Side chain choices for a minibinder against glutamate racemase

This site on Peptoniphilus glutamate racemase poses a mixed chemical problem: a tyrosine and an isoleucine offer nonpolar surface, but they lie among charged and polar groups that are costly to take out of water. Our binder is a helical protein of 79 residues. All structures and binding outcomes here are computed, not measured.

Target sequence: MAKIGIFDSGVGGVSVLKELLKVLPDEEYIYYCDQKNLPYGEKTPGEIRNLTKTSFNFIDRQNVDMVVIACNTATANAERYLKAIFGFPIFGIIRSGISEIVKATKNNKILIIATESTVENGIYQEKIKSLVPNADVRAKGCSNLVRAVEDGHIDDELAVQVVKEYLEEYRDFEFDTLVLGCTHFPLARPAIEKVLEEMDKEVTIVDPAKSLAETVSEFLQDRDFENKRSGIKLYTSHSSNDLSKMVKSILNMDCNEEEINEEDYKD

Starting binder: RDPREVLKEFLDYIVEILPDDPEADKLFDIVLDAVDFDDDDLYDFFQDLDPDEIKRMDREELLKLAKELAAFVEEAKKR

Predicted starting complex, target first:
């Protein structure tokens, strides 16, 4: 069995943990999020690399066999850097989802909702267009939806209103594929589906978390790890019980979160 | 000296010292492609440098080295 580290900027990575548990229920999971430094979507690439290095120093001290980067913004800006610095296998969320996106679209019109930083990075647009050069790929930064989900709004009127405000400008865009380019957005999927129904849109929603979990599962099939434990440990840079509440809400599990002092892991 | 350790220290020091520098951000993805080079190419570029010399560089020296490595990377891609 493996000891799997999971990094996210906030509580949204519980959506990735959910998919991992479906295919790998017996592994040990170390979940760490950097809530003290939210939001990641408004930070520069250099700031994200610096913060993720500190986060990975903590995760490394947990003696993990591998790390999953659940955060799209961290994957877009830091995955290649982190792979160069740390010796354990690292799996980012973006690459695993690209082929699923291309398979899902029939009309090559794709809308991506993500953070501003992920949109500005352009990684989704670039990788999709490399496989489908004629695709009309549009991306929208949705920072208020990230904030709403972090505050626990996932299927209420506030969540629906925030989603509606972002999608309204795309009413006349005939996209058939909506990419959830942030780990927070699958948690608000009921609100997203409600708005799409109100707009009379028939779209395939693509969540990269499933493809990421399948990639990790395939990686483990040919490998033997010495870890004998299972279960979930929750860590955060700033505890407000939001992570524990999200795990309870999404996974129906009682897990206590532990706050760490990130200053102890800066080099 | 291991040239991969020199490359690692260089990347880490950019991230530590210049995390919000626009010029450093522009160069970073280019210089990061050096991780795909073999040890001989990295040794040729970094030659007598060691990690401690990188930690003593100021901002201008570090950016100059980043520009030189970026040029080296771009030249290698043309082959």
């Amino acid at each position: 069995m493996a000891k799997i580290g999971i990094f996210d900027s906030g509580v949204g990575g519980v959506s990735v943990l959910k998919e991992l548990l479906k295919v790998l229920p017996d592994e040990e999971y170390i979940y760490y999020c950097d809530q003290k430094n939210l939001p990641y979507g408004e930070k520069t690439p250099g700031e994200i690399r610096n913060l993720t290095k500190t986060s990975f120093n903590f995760i490394d001290r947990q003696n993990v066999d591998m790390v999953v980067i659940a955060c799209n913004t961290a994957t877009a800006n830091a995955e290649r850097y982190l792979k160069a610095i740390f010796g354990f296998p690292i799996f980012g969320i973006i690459r695993s989802g690209i082929s699923e996106i291309v398979k899902a679209t029939k009309n090559n019109k794709i809308l991506i909702i993500a953070t501003e930083s992920t949109v500005e990075n352009g990684i989704y647009q670039e990788k999709i267009k490399s496989l489908v050069p004629n695709a009309d790929v549009r991306a929208k930064g949705c920072s208020n939806l990230v904030r709403a989900v972090e505050d626990g709004h996932i299927d209420d009127e506030l969540a629906v209103q925030v989603v509606k405000e972002y999608l309204e400008e795309y009413r006349d865009f005939e996209f058939d594929t909506l990419v959830l380019g942030c780990t927070h957005f699958p948690l608000a999927r009921p609100a997203i589906e409600k708005v799409l129904e109100e707009m009379d849109k028939e779209v395939t929603i693509v969540d990269p978390a499933k493809s990421l979990a399948e990639t990790v599962s395939e990686f483990l099939q040919d490998r033997d790890f010495e870890n004998k434990r299972s279960g979930i440990k929750l860590y955060t840079s700033h505890s407000s019980n939001d992570l524990s509440k999200m795990v309870k809400s999404i996974l129906n599990m009682d897990c206590n979160e532990e706050e760490i002092n990130e200053e102890d892991y800066k080099d | 000296r291991d040239p991969r350790e020199v490359l690692k220290e260089f990347l880490d020091y950019i991230v530590e010292i210049l995390p919000d520098d626009p010029e450093a951000d522009k160069l970073f993805d280019i210089v990061l492609d050096a991780v795909d080079f073999d040890d001989d190419d990295l040794y040729d570029f970094f030659q007598d440098l060691d990690p401690d010399e990188i930690k003593r560089m100021d901002r201008e020296e570090l950016l100059k080295l980043a520009k030189e490595l970026a040029a080296f990377v771009e030249e290698a891609k043309k082959r």

Trial 1 makes the change D41E in the binder's third helix, where Asp41 has no lasting contact with the target. With D41E, the predicted association seems to improve. Glu41 makes no lasting contact either, so the interface offers no explanation. This variant becomes the current lead.

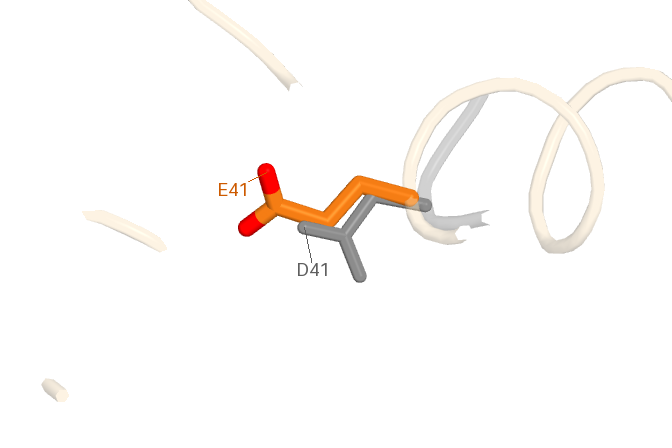
D41E, with the old side chain gray and the new one orange; target residues, blue in close-ups, are too distant to appear. Each close-up shows one of several predicted models, with close polar atoms joined by dashes; a bond that most other predictions lack is treated as absent in the text.

Trial 2 combines V15Q and E16R in the first helix. Val15 rests against the target's Arg49, Asn50 and Tyr81, while Glu16 forms a salt bridge with its Lys53. The pair is predicted to be unfavorable for binding and is dropped. Gln15 hydrogen bonds to the target's Arg49, Asn50 and Gly46 backbone, and Arg16 pairs with its Asp267. The new bonds may not repay the cost of burying an amide where valine sat, though either change could be responsible.

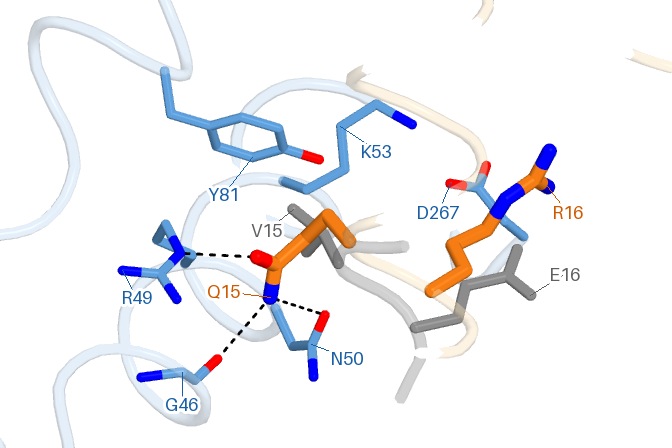
V15Q and E16R with target residues Gly46, Arg49, Asn50, Lys53, Tyr81 and Asp267.

Trial 3 is R1Q at the binder's N terminus, where Arg1 has no regular target partner. The computed result is tighter binding, and R1Q is carried forward. Gln1 finds no partner either. Elsewhere, binder Asp25 gains contact with target Pro45, and binder Asp12 and Glu16 lose some contacts with target Lys53, none of which clearly explains the gain.

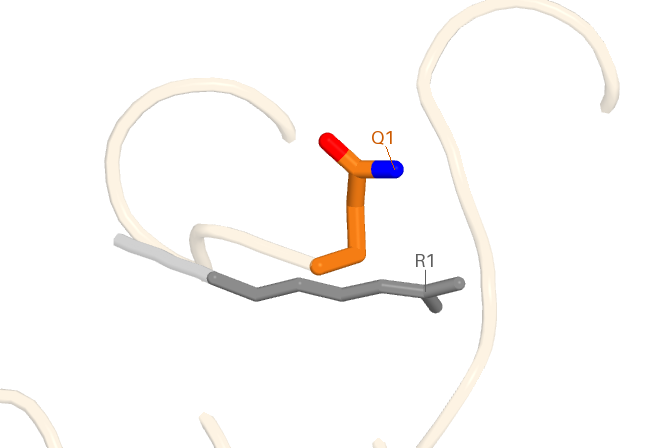
R1Q, with no target residue near enough to draw.

Trial 4 pairs K8R with D25E. Lys8, in the first helix, leans on target Ile85. Asp25, in the second, touches the target's Pro45, hydrogen bonds to its Gly46 backbone and pairs with its Arg49. Put simply, the modelled binder sticks far less tightly, so the current lead stands. Arg8 still meets Ile85, and Glu25 keeps the packing and salt bridge but loses the backbone bond. An extra methylene may spoil that geometry, although K8R could also contribute.

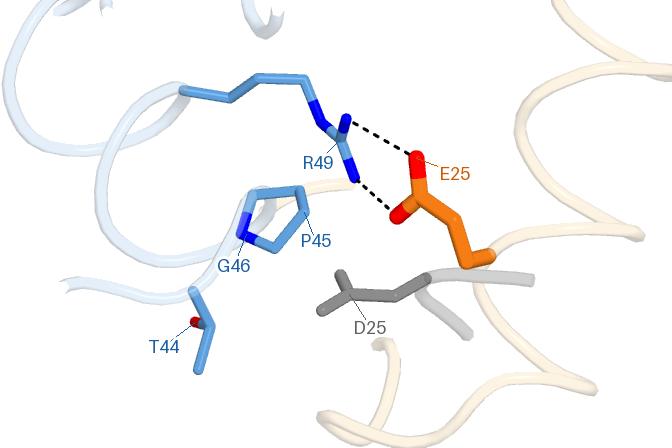
D25E with target residues Thr44, Pro45, Gly46 and Arg49.

Trial 5 tests K8V alone, again replacing the lysine beside target Ile85. The variant shows a predicted loss in affinity and is set aside. Val8 still touches Ile85, so the contacts say little. Valine's lower helix propensity or the missing charge might matter.

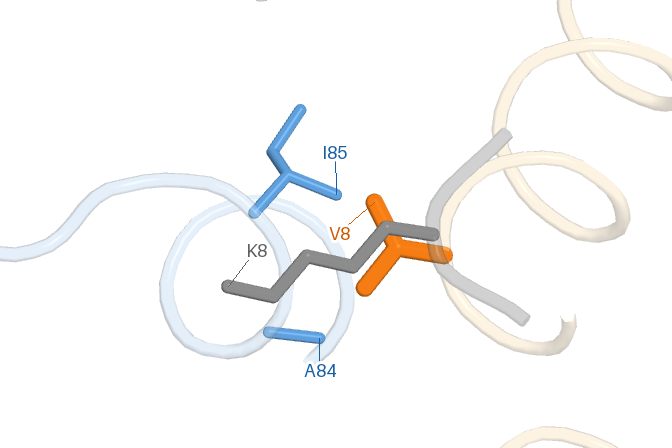
K8V with target residues Ala84 and Ile85.

Trial 6 turns two acids into amides, D12N and D25N. Asp12, in the first helix, pairs with the target's Lys53, hydrogen bonds to its Tyr81 and touches its Ile85. Asp25 engages target Pro45, Gly46 and Arg49. With these changes, the modelled association seems to improve, and both join the current lead. The salt bridges disappear, yet Asn12 keeps the bond to Tyr81 and Asn25 the bond to the Gly46 backbone. Plausibly, amides supply those bonds at a lower desolvation cost, but the two contributions cannot be separated.

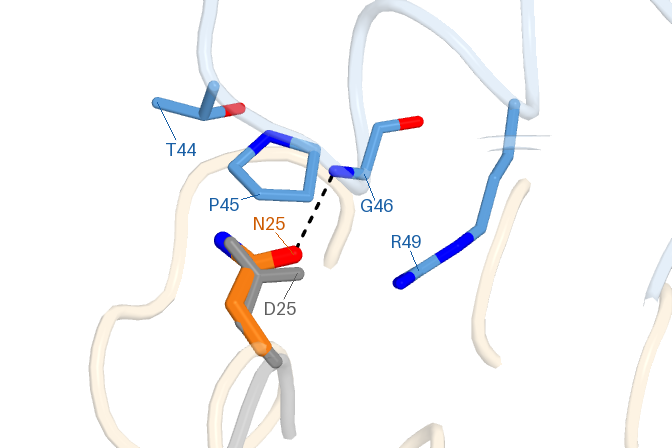
D25N with target residues Thr44, Pro45, Gly46 and Arg49.

Trial 7 is K8W. In the current lead, Lys8 both touches target Ile85 and hydrogen bonds to its backbone. K8W is predicted to be strongly unfavorable for binding and is discarded. Trp8 retains the packing without the hydrogen bond. A slender, flexible chain with an amine tip may suit this spot better than either a bulky ring or valine.

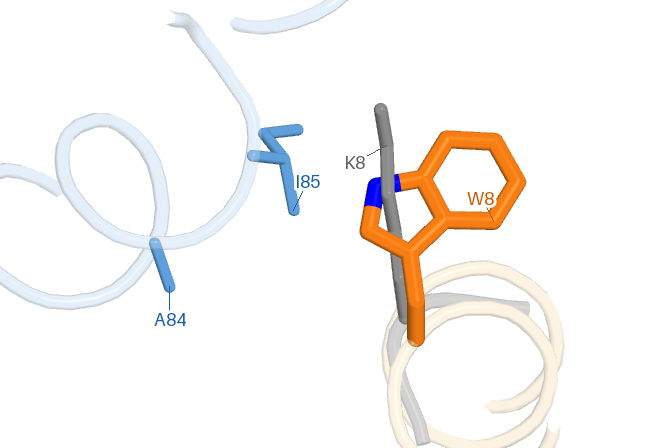
K8W with target residues Ala84 and Ile85.

Trial 8 brings P19H, D50T and R56K. Pro19, in the loop after the first helix, lies against target Gly46 and Glu47 and makes backbone hydrogen bonds with target Thr44 and Glu47. Binder Asp50, in another loop, and Arg56, in the fourth helix, have no persistent target contacts. The calculation gives tighter binding, and all three are kept. His19 gives up the backbone bonds but spans target Gly46, Glu47 and Asn50. Binder Asn25 gains a hydrogen bond to target Arg49, while binder Asp29 switches from that arginine to target Arg80. Histidine is the only new residue at the interface, which suggests a role without isolating it.

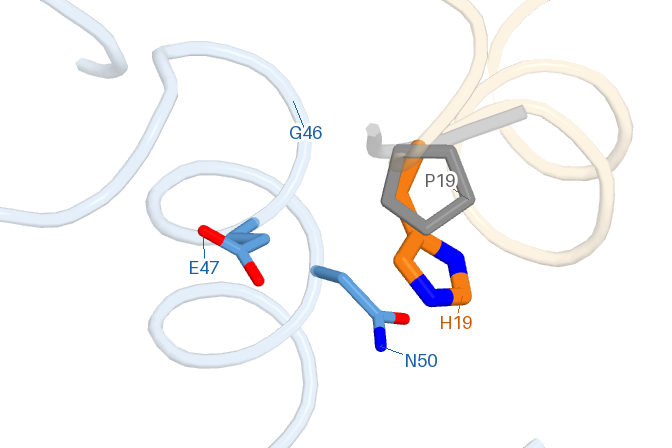
P19H with target residues Gly46, Glu47 and Asn50.

Trial 9 combines N12D and D29Q. Asn12 bonds to target Tyr81 and touches Ile85, and Asp29, in the second helix, pairs with target Arg80. In short, this binder is expected to stick much less tightly, and neither change stays. Asp12 recovers its salt bridge with target Lys53, while Gln29 only grazes target Arg49. Losing the acid at 29, restoring it at 12, or both may be costly, even though binder Asp36 now pairs with Arg80.

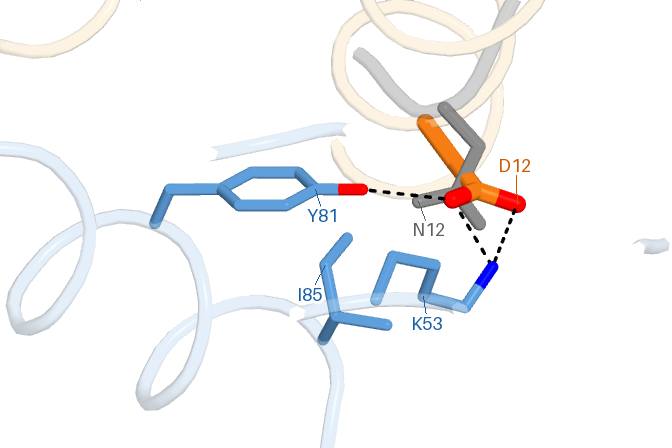
N12D with target residues Lys53, Tyr81 and Ile85.

Trial 10 makes H19Y, N25Q and F28Y. His19 covers target Gly46, Glu47 and Asn50, Asn25 bonds to target Gly46 and Arg49, and Phe28, in the second helix, sits against target Arg49 and Tyr81. The variant shows a large loss in computed affinity and is dropped. Both tyrosines keep their predecessors' partners, but Gln25 loses its hydrogen bonds and merely touches Gly46. As with Glu25, excess length is a reasonable suspect, though the tyrosines may share the blame.

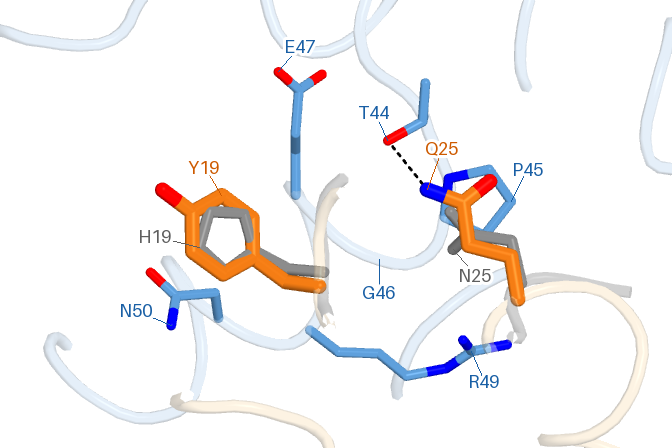
H19Y and N25Q with target residues Thr44, Pro45, Gly46, Glu47, Arg49 and Asn50.

Trial 11 combines K8W, H19Q and D29W, replacing residues that meet, respectively, the target's Ile85, its Gly46, Glu47 and Asn50 patch, and its Arg80. With these changes, the predicted association seems to deteriorate sharply, so the current lead remains. Trp8 touches Ile85, Gln19 loses Glu47, and Trp29 trades the salt bridge for packing against target Arg49 and Asn77. K8W alone was already very damaging in the model, so this says little about the other two.

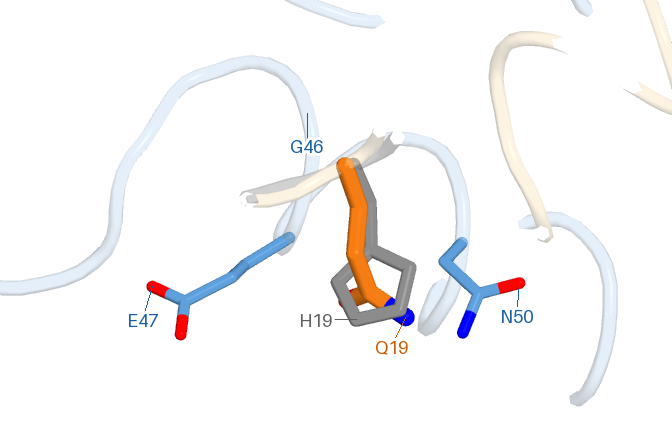
H19Q with target residues Gly46, Glu47 and Asn50.

Trial 12 is D29E, lengthening the acid paired with target Arg80. D29E is predicted to be roughly neutral for binding and is not adopted. Glu29 reaches both target Arg49 and Arg80, but binder Asn25 loses its bond to Arg49, so gain and loss may cancel.

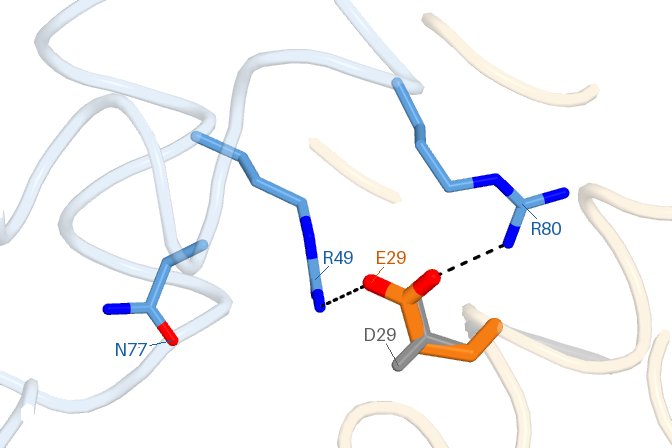
D29E with target residues Arg49, Asn77 and Arg80.

Trial 13 reverses a charge with E16K. Glu16 now only brushes target Asn50 and Asp267. Computed binding is essentially unaltered, and Glu16 stays. Lys16 touches Asp267 and hydrogen bonds to its backbone, but a contact with the target's presumably mobile last residue may be worth little.

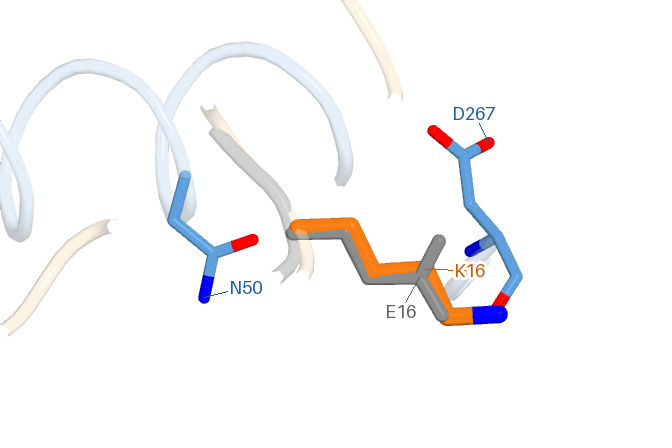
E16K with target residues Asn50 and Asp267.

Trial 14 pairs H19P with F28M. His19 lies across target Gly46, Glu47 and Asn50, and Phe28 against target Arg49 and Tyr81. Put simply, the pair makes the modelled binder stick less tightly, and it is dropped. Pro19 regains a backbone bond with target Thr44 but loses Glu47 and Asn50, Met28 loses Tyr81, and binder Asp20 approaches the like charge of Glu47. Thinner packing and that repulsion could both contribute.

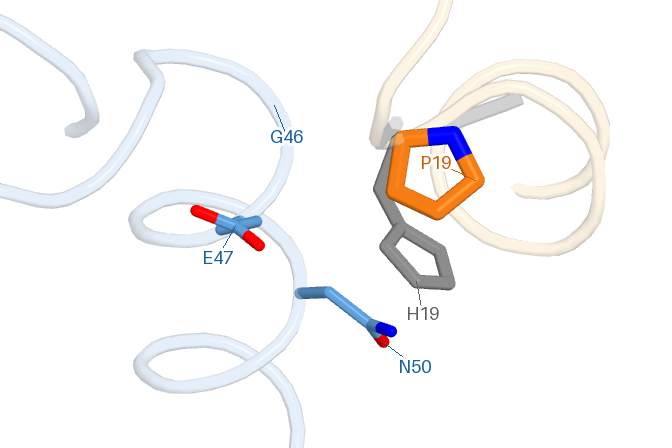
H19P with target residues Gly46, Glu47 and Asn50.

Trial 15 is N25F, replacing the amide bonded to the target's Gly46 backbone and Arg49. The variant shows a predicted loss in affinity and is not kept. Phe25 spreads over target Thr44, Pro45 and Gly46, and binder Asp29 swings from target Arg80 to Arg49. The added packing apparently cannot replace the hydrogen bonds.

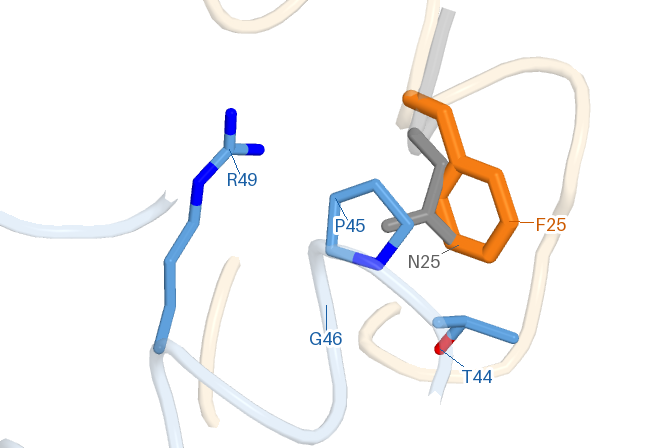
N25F with target residues Thr44, Pro45, Gly46 and Arg49.

The best design overall comes from trial 8 and carries R1Q, D12N, P19H, D25N, D41E, D50T and R56K. It is predicted to bind far better than the start, with a confidently modelled interface.

Final binder: QDPREVLKEFLNYIVEILHDDPEANKLFDIVLDAVDFDDDELYDFFQDLTPDEIKKMDREELLKLAKELAAFVEEAKKR

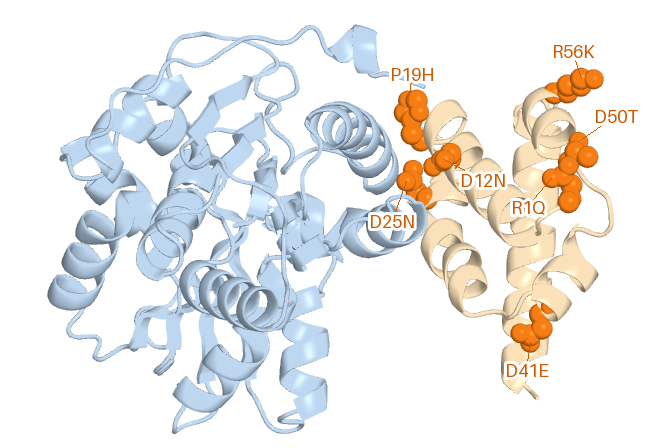
The final complex, with the target pale blue, the binder pale orange and side chains that differ from the start as orange spheres.

The predictions favor a nonpolar center in which binder Leu11, Val15, Phe28 and Leu32 surround target Tyr81. Around it, they favor short amides: binder Asn12 bonding to Tyr81, and Asn25 to the target's Gly46 backbone and Arg49. They also favor lysine at binder position 8 beside target Ile85, histidine at 19 over target Gly46, Glu47 and Asn50, and an acid of either length at 29, joining binder Asp33 at target Arg80. The preferences at 12, 15, 19 and 28, for amide over acid at 25 and for charge at 29 rest on combined changes, and positions 11, 32 and 33 are untested.

The models argue against valine or tryptophan at binder position 8, and against longer or bulkier residues at 25 that give up the Gly46 backbone bond. They also discourage adding salt bridges or hydrogen bonds for their own sake, since several variants gain them with no improvement in predicted binding.